User: The target is a 4-hydroxybenzoyl-CoA thioesterase from Sutterellaceae.

Target sequence: MPTPISQEFIWSARVYFEDTDAGGVVYHASYLKFFERARTEFLRSLGWSQNALLEMKTCAFVVSDLSIQFKRPAKLDDELEIRSTLKSLRRASFVFDQRAYKGETLMTAAEVRVVCIDPLKGVPTAIPSPIFETIEKLLLVNPNATE

Starting minibinder sequence: GLREVVVVIPVVAPGGRPVEIPITVLMPEDQNTLHVRVYPRPTDDPNIQRFRVRVEADDGRVLADVPVEVRLPQ

This is the structural model for those sequences.
């Protein structure tokens, strides 16, 4: 049995004025944007820049399922560490587990399913092989990935 | 009590820029968890993407269930 290499991808964000209401409390929507940026950078770290993803003309990547739990409010000037892992892979979708931390305090947690969609028919379509294979390799070395 | 939450769903279309779909829901005061499901829908216009978005509280209460149409920039 291989030794698990459970690596969280870590991306950090400073909370700016634009991320908060007048009282300096982070908008719920801002967490979704932080999580999206973290996913973008995770895919980039695997070799999939935004430009590379745009070259895929037969597939739109869409969030199909999102579960998000707001536990504690972050505030202006906090530094949040967004910790992301890949949980599962299917023919047309893959799942992120994402958590926003202030220090060791969990602020918000999300599970996000991304589906590859035929942009005209609106139905799931197979993830392009290069991306599928990249994710598959990561999940083979992560024994905690469950469905 | 209810509190307003905006859920923002990013979509990356082939050859286009990401667009965001904001959905405002009224979240019950005793809940801290949202479940969002996005159902893509067919289109015969490559400049338009269609979805149906459903938002539920953790107790199963439906907070939104709406069709969404996004016109992509040229």
């Amino acid at each position: 049995m291989p030794t698990p290499i459970s690596q969280e991808f870590i991306w950090s964000a400073r909370v700016y004025f634009e991320d908060t209401d007048a009282g300096g409390v982070v908008y719920h929507a801002s967490y979704l944007k932080f999580f999206e940026r973290a996913r973008t950078e995770f895919l980039r770290s695997l070799g999939w820049s935004q430009n590379a993803l745009l070259e895929m003309k037969t597939c739109a990547f869409v969030v199909s399922d999102l579960s998000i739990q707001f536990k504690r409010p972050a505030k202006l000037d906090d530094e949040l560490e967004i910790r992301s892992t890949l949980k599962s892979l299917r023919r047309a979708s893959f799942v992120f587990d994402q958590r926003a931390y202030k220090g060791e305090t969990l602020m918000t947690a999300a599970e996000v399913r991304v589906v590859c969609i035929d942009p005209l028919k609106g139905v799931p379509t197979a993830i392009p092989s290069p991306i599928f294979e990249t994710i598959e390799k990561l999940l083979l070395v992560n024994p905690n990935a469950t469905e | 009590g209810l509190r307003e939450v905006v859920v923002v769903i990013p979509v990356v279309a082939p050859g286009g820029r990401p667009v965001e779909i904001p959905i405002t829901v009224l979240m019950p005061e005793d809940q801290n968890t949202l479940h969002v499901r996005v159902y893509p829908r067919p289109t015969d216009d490559p400049n338009i993407q269609r979805f149906r978005v459903r938002v539920e509280a953790d107790d199963g209460r439906v907070l939104a269930d709406v069709p969404v149409e996004v016109r992509l920039p040229q």

Advisor: All structures and outcomes here are computed predictions, plausible but untested by experiment.

User: The first candidate changes the binder's Gly16 to Tyr and Asn32 to Val. Gly16 grazes target Leu54, and Asn32, in a loop, shares a backbone hydrogen bond with target Phe70. Where does it land relative to the starting design?

Advisor: Below it, by prediction, with no reliable binding pose. Losing a flexible glycine or a polar loop residue could disturb the backbone, but the effects can't be separated. The starting design remains the current lead.

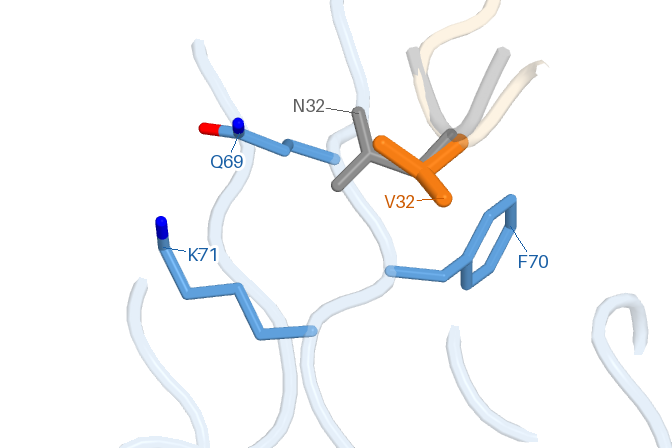
Asn32 to Val near target Gln69, Phe70 and Lys71, with the old side chain gray, the new one orange and target residues blue. The close-ups each come from a single predicted structure, whose polar contacts are dashed; the text goes by what most predictions agree on, which may be fewer bonds.

User: Binder loop residues Pro42 and Asp45 both brush target Leu120, and Pro42 also Lys121 and Gly122. Do Pro42 to Ser and Asp45 to Gln strengthen or weaken the complex?

Advisor: Neither, in the model, so they aren't kept. Ser42 rests against target Lys121, while Gln45 finds no lasting partner. These peripheral positions seem tolerant.

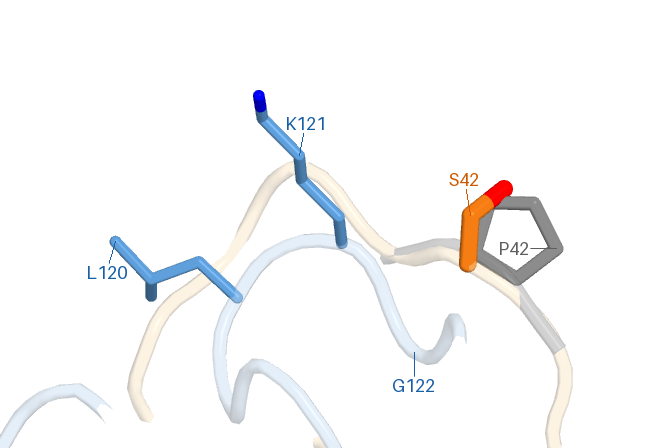
Pro42 to Ser beside target Leu120, Lys121 and Gly122.

User: Should I expect Ala13 to Ser, Leu34 to Tyr and Pro40 to Leu to boost binding? Ala13 skims target Leu54. Leu34 pairs backbones with target Ile68 and leans on Phe70, while Pro40 sits against target Ile117 and Gly122.

Advisor: No, expect a decline. Tyr34 keeps the pairing and touches both target Ile68 and Phe70, but Ser13 loses contact and Leu40 only grazes target Gly122. The binder shifts, losing packing on target Leu32, Glu36 and Ala60. The bulkier side chains may push it out of place.

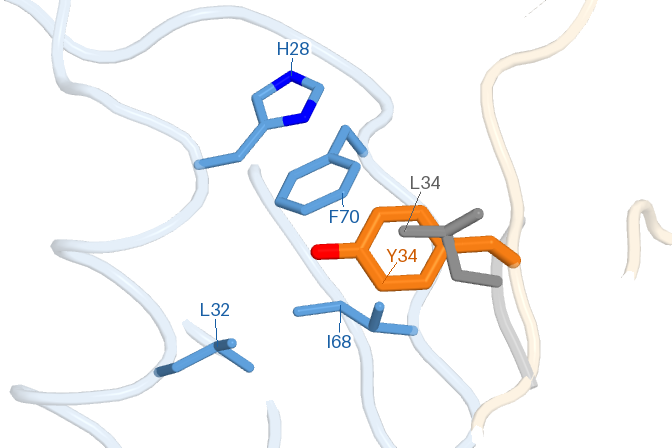
Leu34 to Tyr among target His28, Leu32, Ile68 and Phe70.

User: Are Asn32 to Pro and Arg37 to Lys a gain or a loss for binding? Asn32 bonds to target Phe70's backbone, and Arg37 lightly touches target Ser64 and Asp65.

Advisor: A predicted loss, with no dependable pose. Proline is the likelier cause, since it restricts the backbone and lacks an amide hydrogen, whereas lysine preserves arginine's charge.

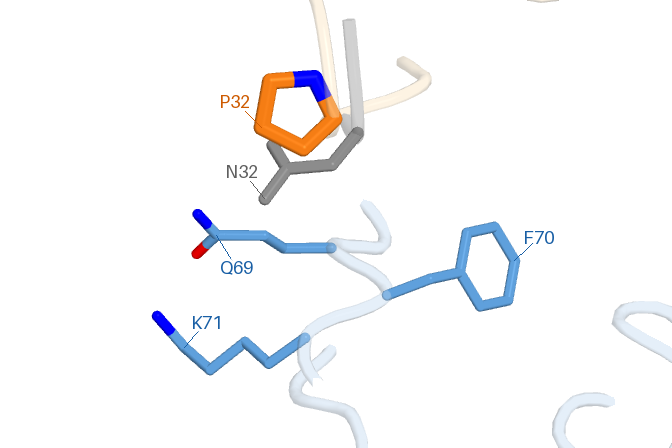
Asn32 to Pro near target Gln69, Phe70 and Lys71.

User: Are Leu34 to Arg and Arg37 to Asp expected to increase affinity? On the binder's third strand, Leu34 meets target Ile68 and Phe70, and Arg37 skims target Ser64 and Asp65.

Advisor: No, a large decrease is expected, and the placement becomes uncertain. Arg34 would bring charge to a hydrophobic patch, and Asp37 could repel target Asp65. Either may be responsible.

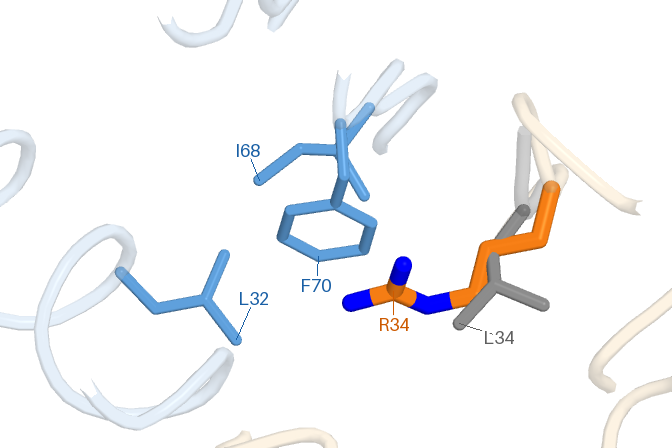
Leu34 to Arg, overlaid on the earlier design's pose, with target Leu32, Ile68 and Phe70.

User: Tell me if Val12 to Ile and Thr43 to Ser compromise binding. Val12 pairs backbones with target Phe61, and Thr43 does so with target Leu120, also packing against it.

Advisor: No, predicted binding is intact, though the current lead stays. Ile12 only brushes target Leu54, Ala60 and Phe61, and Ser43 has no consistent contact. The contacts don't explain why this costs so little.

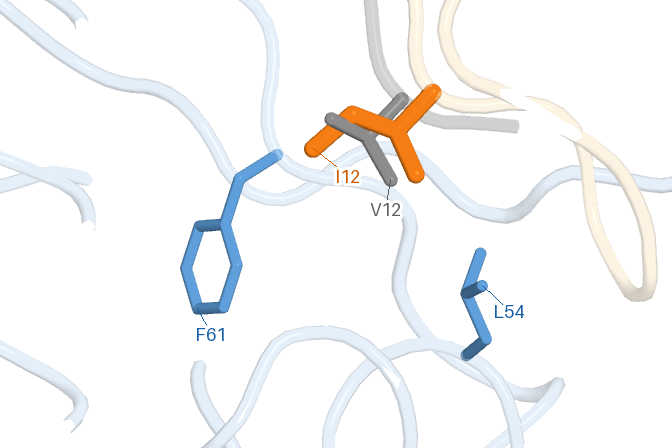
Val12 to Ile beside target Leu54 and Phe61.

User: On the binder's first strand, Val7 rests on target Leu32 and Ala13 grazes target Leu54. Where do Val7 to Pro and Ala13 to Ile land relative to the current lead?

Advisor: Above it in the predictions, making this the current lead. Pro7 lightly touches target Ala29 and Leu32, and Ile13 target Leu54 and Ala60. Binder Asn32 gains another hydrogen bond to target Phe70's backbone, while binder His35 trades its bond to target Ser67 for packing. These changes don't clearly explain the gain.

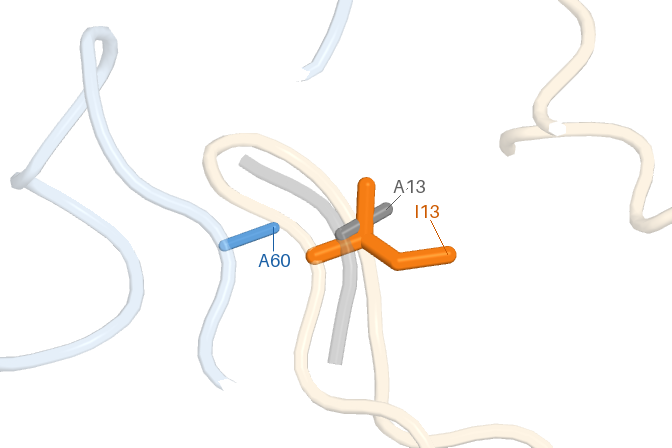
Ala13 to Ile next to target Ala60.

User: Do Asn32 to Pro and Gln49 to Arg strengthen or weaken the complex? Asn32 bonds to target Phe70 through both backbone and side chain, and Gln49 lies against target Pro119.

Advisor: They weaken it greatly in the model, leaving no trustworthy pose. Proline cannot reproduce asparagine's side-chain bond, which may matter, though Arg49 could contribute too.

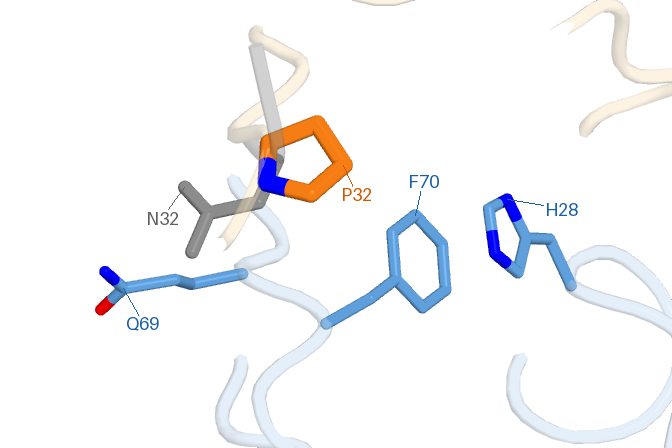
Asn32 to Pro with target His28, Gln69 and Phe70.

User: Should I expect Arg17 to Tyr and Thr33 to Glu to boost binding? Arg17 just reaches target Leu54, and Thr33 target Ile68 and Gln69.

Advisor: No, a decline is predicted. Tyr17 settles against target Gln50 and Glu33 against target Gln69, so the closer contacts don't account for it.

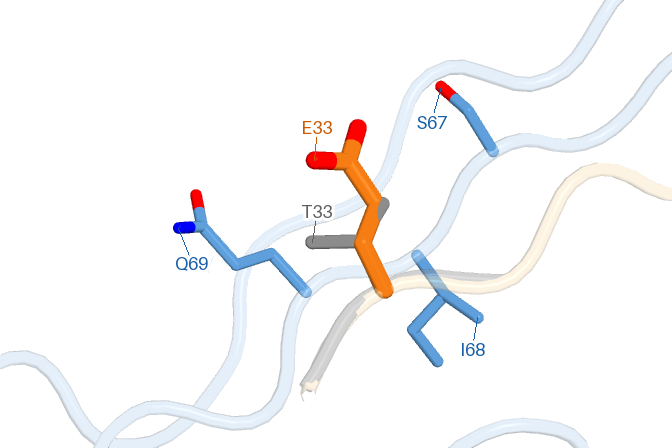
Thr33 to Glu beside target Ser67, Ile68 and Gln69.

User: Are Ile13 to Tyr, Asn32 to Ile and Val36 to Met a gain or a loss? Ile13 brushes target Leu54 and Ala60, Asn32 bonds to target Phe70, and Val36 pairs with and packs against target Leu66.

Advisor: Seemingly a heavy loss, as the model finds no convincing pose. Tyr13 or Met36 may crowd the interface. Every candidate replacing binder Asn32 has lost its pose, although always with other substitutions present.

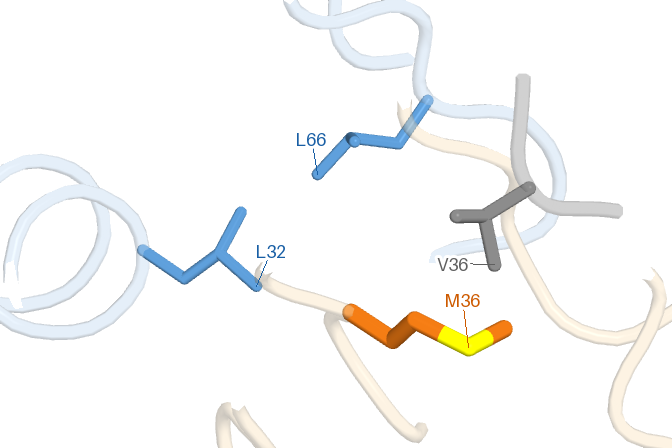
Val36 to Met, overlaid on the earlier design's pose, with target Leu32 and Leu66.

User: Are Pro10 to Phe and Arg37 to Lys expected to increase affinity? In the current lead, Pro10 grazes target Arg39 and Val63, and Arg37 target Ser64 and Asp65.

Advisor: Yes, an increase is expected, and both carry forward. Phe10 lies across target Leu32, Lys33 and Glu36, while Lys37 keeps the same light contacts. The ring plausibly covers nonpolar parts of that helix, and removing proline frees a backbone amide for strand pairing, though neither substitution is tested alone.

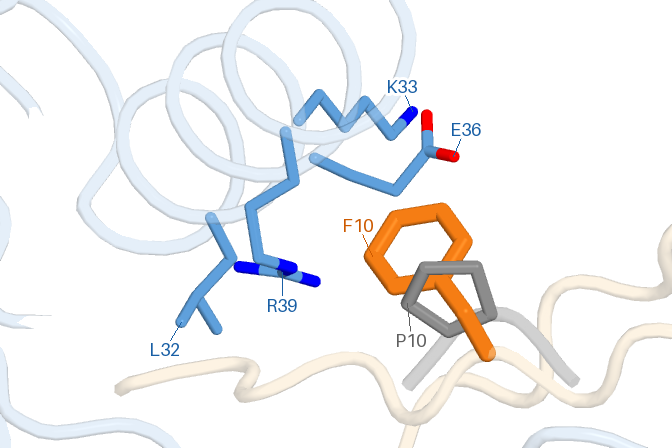
Pro10 to Phe among target Leu32, Lys33, Glu36 and Arg39.

User: Tell me if Phe10 to Tyr and Ile13 to Val compromise binding. Phe10 covers target Leu32, Lys33 and Glu36, and Ile13 skims target Leu54.

Advisor: Yes, predicted binding is badly compromised. Tyr10 retains only target Glu36, and Val13 brushes target Leu54 and Ala60. Binder Val11 loses its packing on target Val62, and binder Glu20 its salt bridge to target Lys33. The added hydroxyl may keep the ring from seating.

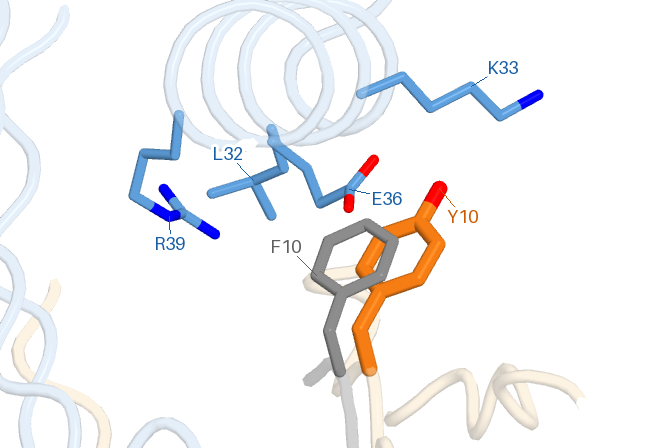
Phe10 to Tyr among target Leu32, Lys33, Glu36 and Arg39.

User: Where do Ile13 to Ala, Pro18 to Arg and Gln49 to Met land relative to the current lead? Ile13 grazes target Leu54, Pro18 grazes target Gln50, and Gln49 rests on target Pro119.

Advisor: Above it, by prediction, and all are kept. Arg18 forms a salt bridge with target Glu36. Met49, on the fourth strand, nestles against target Ala60, Ile117 and Pro119, while Ala13 lightly touches target Cys59 and Ala60. Both the charge pairing and the hydrophobic fit could help.

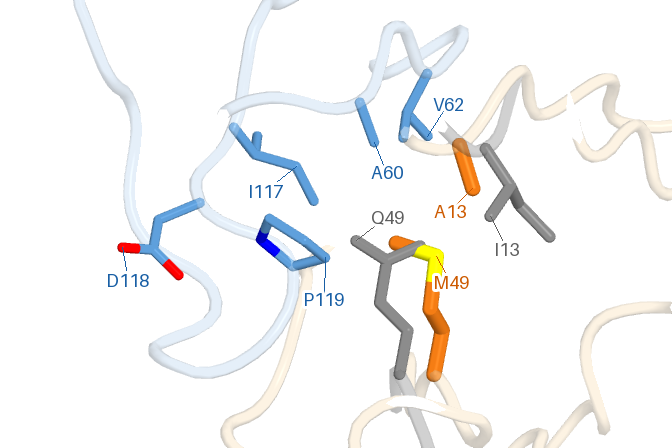
Gln49 to Met and Ile13 to Ala, with target Ala60, Val62, Ile117, Asp118 and Pro119.

User: Do Pro7 to Val and Arg61 to Glu strengthen or weaken the complex? Pro7 only brushes target Leu32, and binder Arg61, in a loop, has no regular target contact.

Advisor: They strengthen it in the model, giving a new current lead. Val7 packs against target Leu32 again, and binder Val6 against target Ala29. Valine generally suits strands better than proline, but Pro7 was part of an earlier gain, so context may matter. Glu61 stays off the interface, so any effect is presumably indirect.

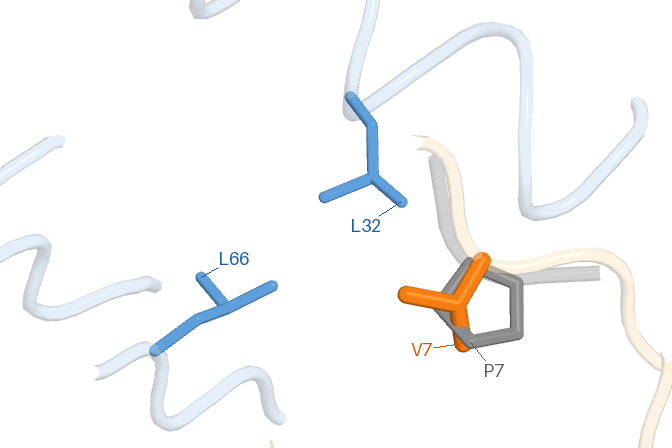
Pro7 to Val near target Leu32 and Leu66.

User: Should I expect Phe10 to Val and Val11 to Ile to boost binding? Phe10 spans target Leu32, Lys33 and Glu36 and pairs backbones with Val63, while Val11 sits on target Val62.

Advisor: No, expect a decline. Ile11 still meets target Val62, but Val10 keeps only target Glu36. Valine probably cannot cover the surface the ring does.

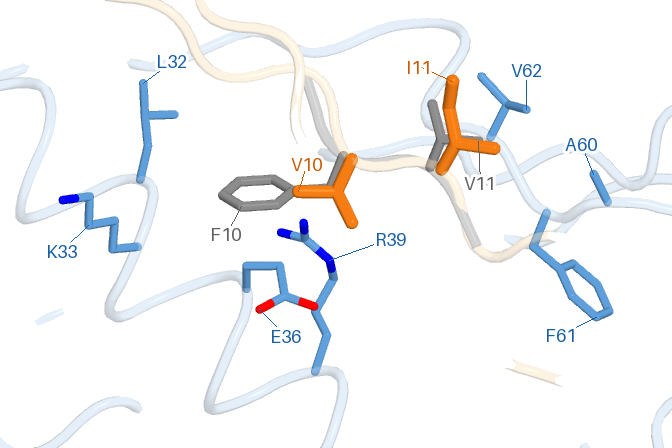
Phe10 to Val and Val11 to Ile, with target Leu32, Lys33, Glu36, Arg39, Ala60, Phe61 and Val62.

User: Are Phe10 to Leu and Leu34 to His a gain or a loss? Phe10 has those same contacts, and Leu34 pairs with target Ile68 and leans on Phe70.

Advisor: A large predicted loss. Leu10 also keeps only target Glu36, suggesting that hydrophobicity without phenylalanine's shape is insufficient. His34 preserves the pairing and touches target Ile68 and Phe70, but is polar for that patch. Binder Glu20 also sits near target Glu36, where the like charges may repel.

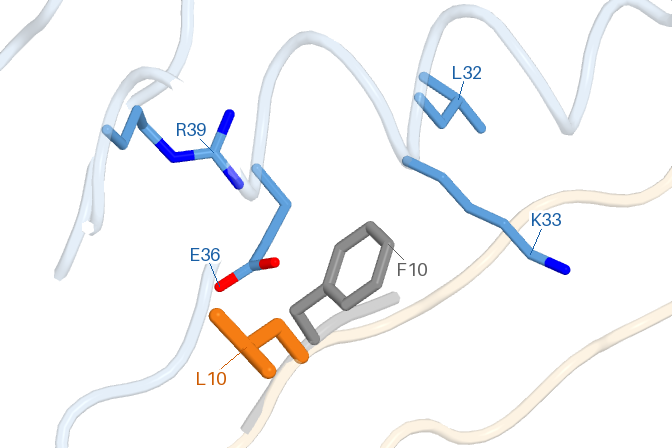
Phe10 to Leu among target Leu32, Lys33, Glu36 and Arg39.

User: Are Leu34 to Val and Lys37 to Arg expected to increase affinity? Leu34 contacts target Ile68 and Phe70, and Lys37 skims target Ser64 and Asp65.

Advisor: No change is expected, so the current lead stands. Val34 keeps the backbone bond to target Ile68 but loses its packing on Phe70, while Arg37 forms a salt bridge with target Asp65. The effects may cancel.

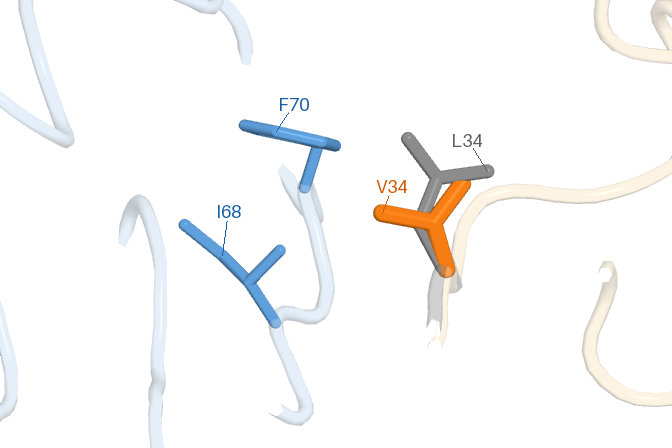
Leu34 to Val beside target Ile68 and Phe70.

User: Which design is best overall?

Advisor: The current lead, which has a confidently modelled interface and is predicted to be far better than the start. It carries Pro10 to Phe, Pro18 to Arg, Arg37 to Lys, Gln49 to Met and Arg61 to Glu, with Val7 and Ala13 restored.

Its sequence: GLREVVVVIFVVAPGGRRVEIPITVLMPEDQNTLHVKVYPRPTDDPNIMRFRVRVEADDGEVLADVPVEVRLPQ

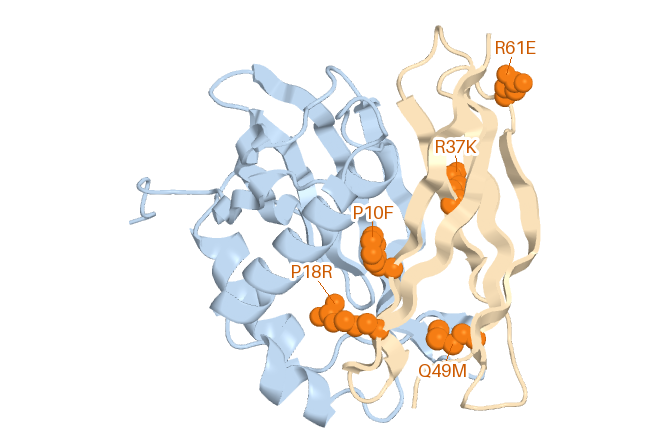
The whole final complex, with the target pale blue, the binder pale orange and side chains that differ from the start as orange spheres.

User: What does this target want from a binder?

Advisor: The predictions favor backbone pairing along the target's strand from Phe61 to Phe70, through binder Phe10, Val12, Asn32, Leu34, Val36 and Val38. On the target's helix, they favor valines at binder positions 5 to 8 against His28, Ala29 and Leu32, phenylalanine at 10 across Leu32, Lys33 and Glu36, and arginine at 18 opposite Glu36.

Nonpolar side chains supply much of the rest: binder Val11 and Phe51 on target Val62, binder Leu34 on target Phe70, and binder Pro14, Pro40 and Met49 around target Ala60, Ile117 and Pro119. Binder position 37, near target Asp65, accepts lysine or arginine.

In the binder, the predictions argue against replacing Asn32 or Phe10, putting tyrosine, histidine or arginine at 34, or placing an acid at 37. Since substitutions always come in groups, each of these preferences is an inference.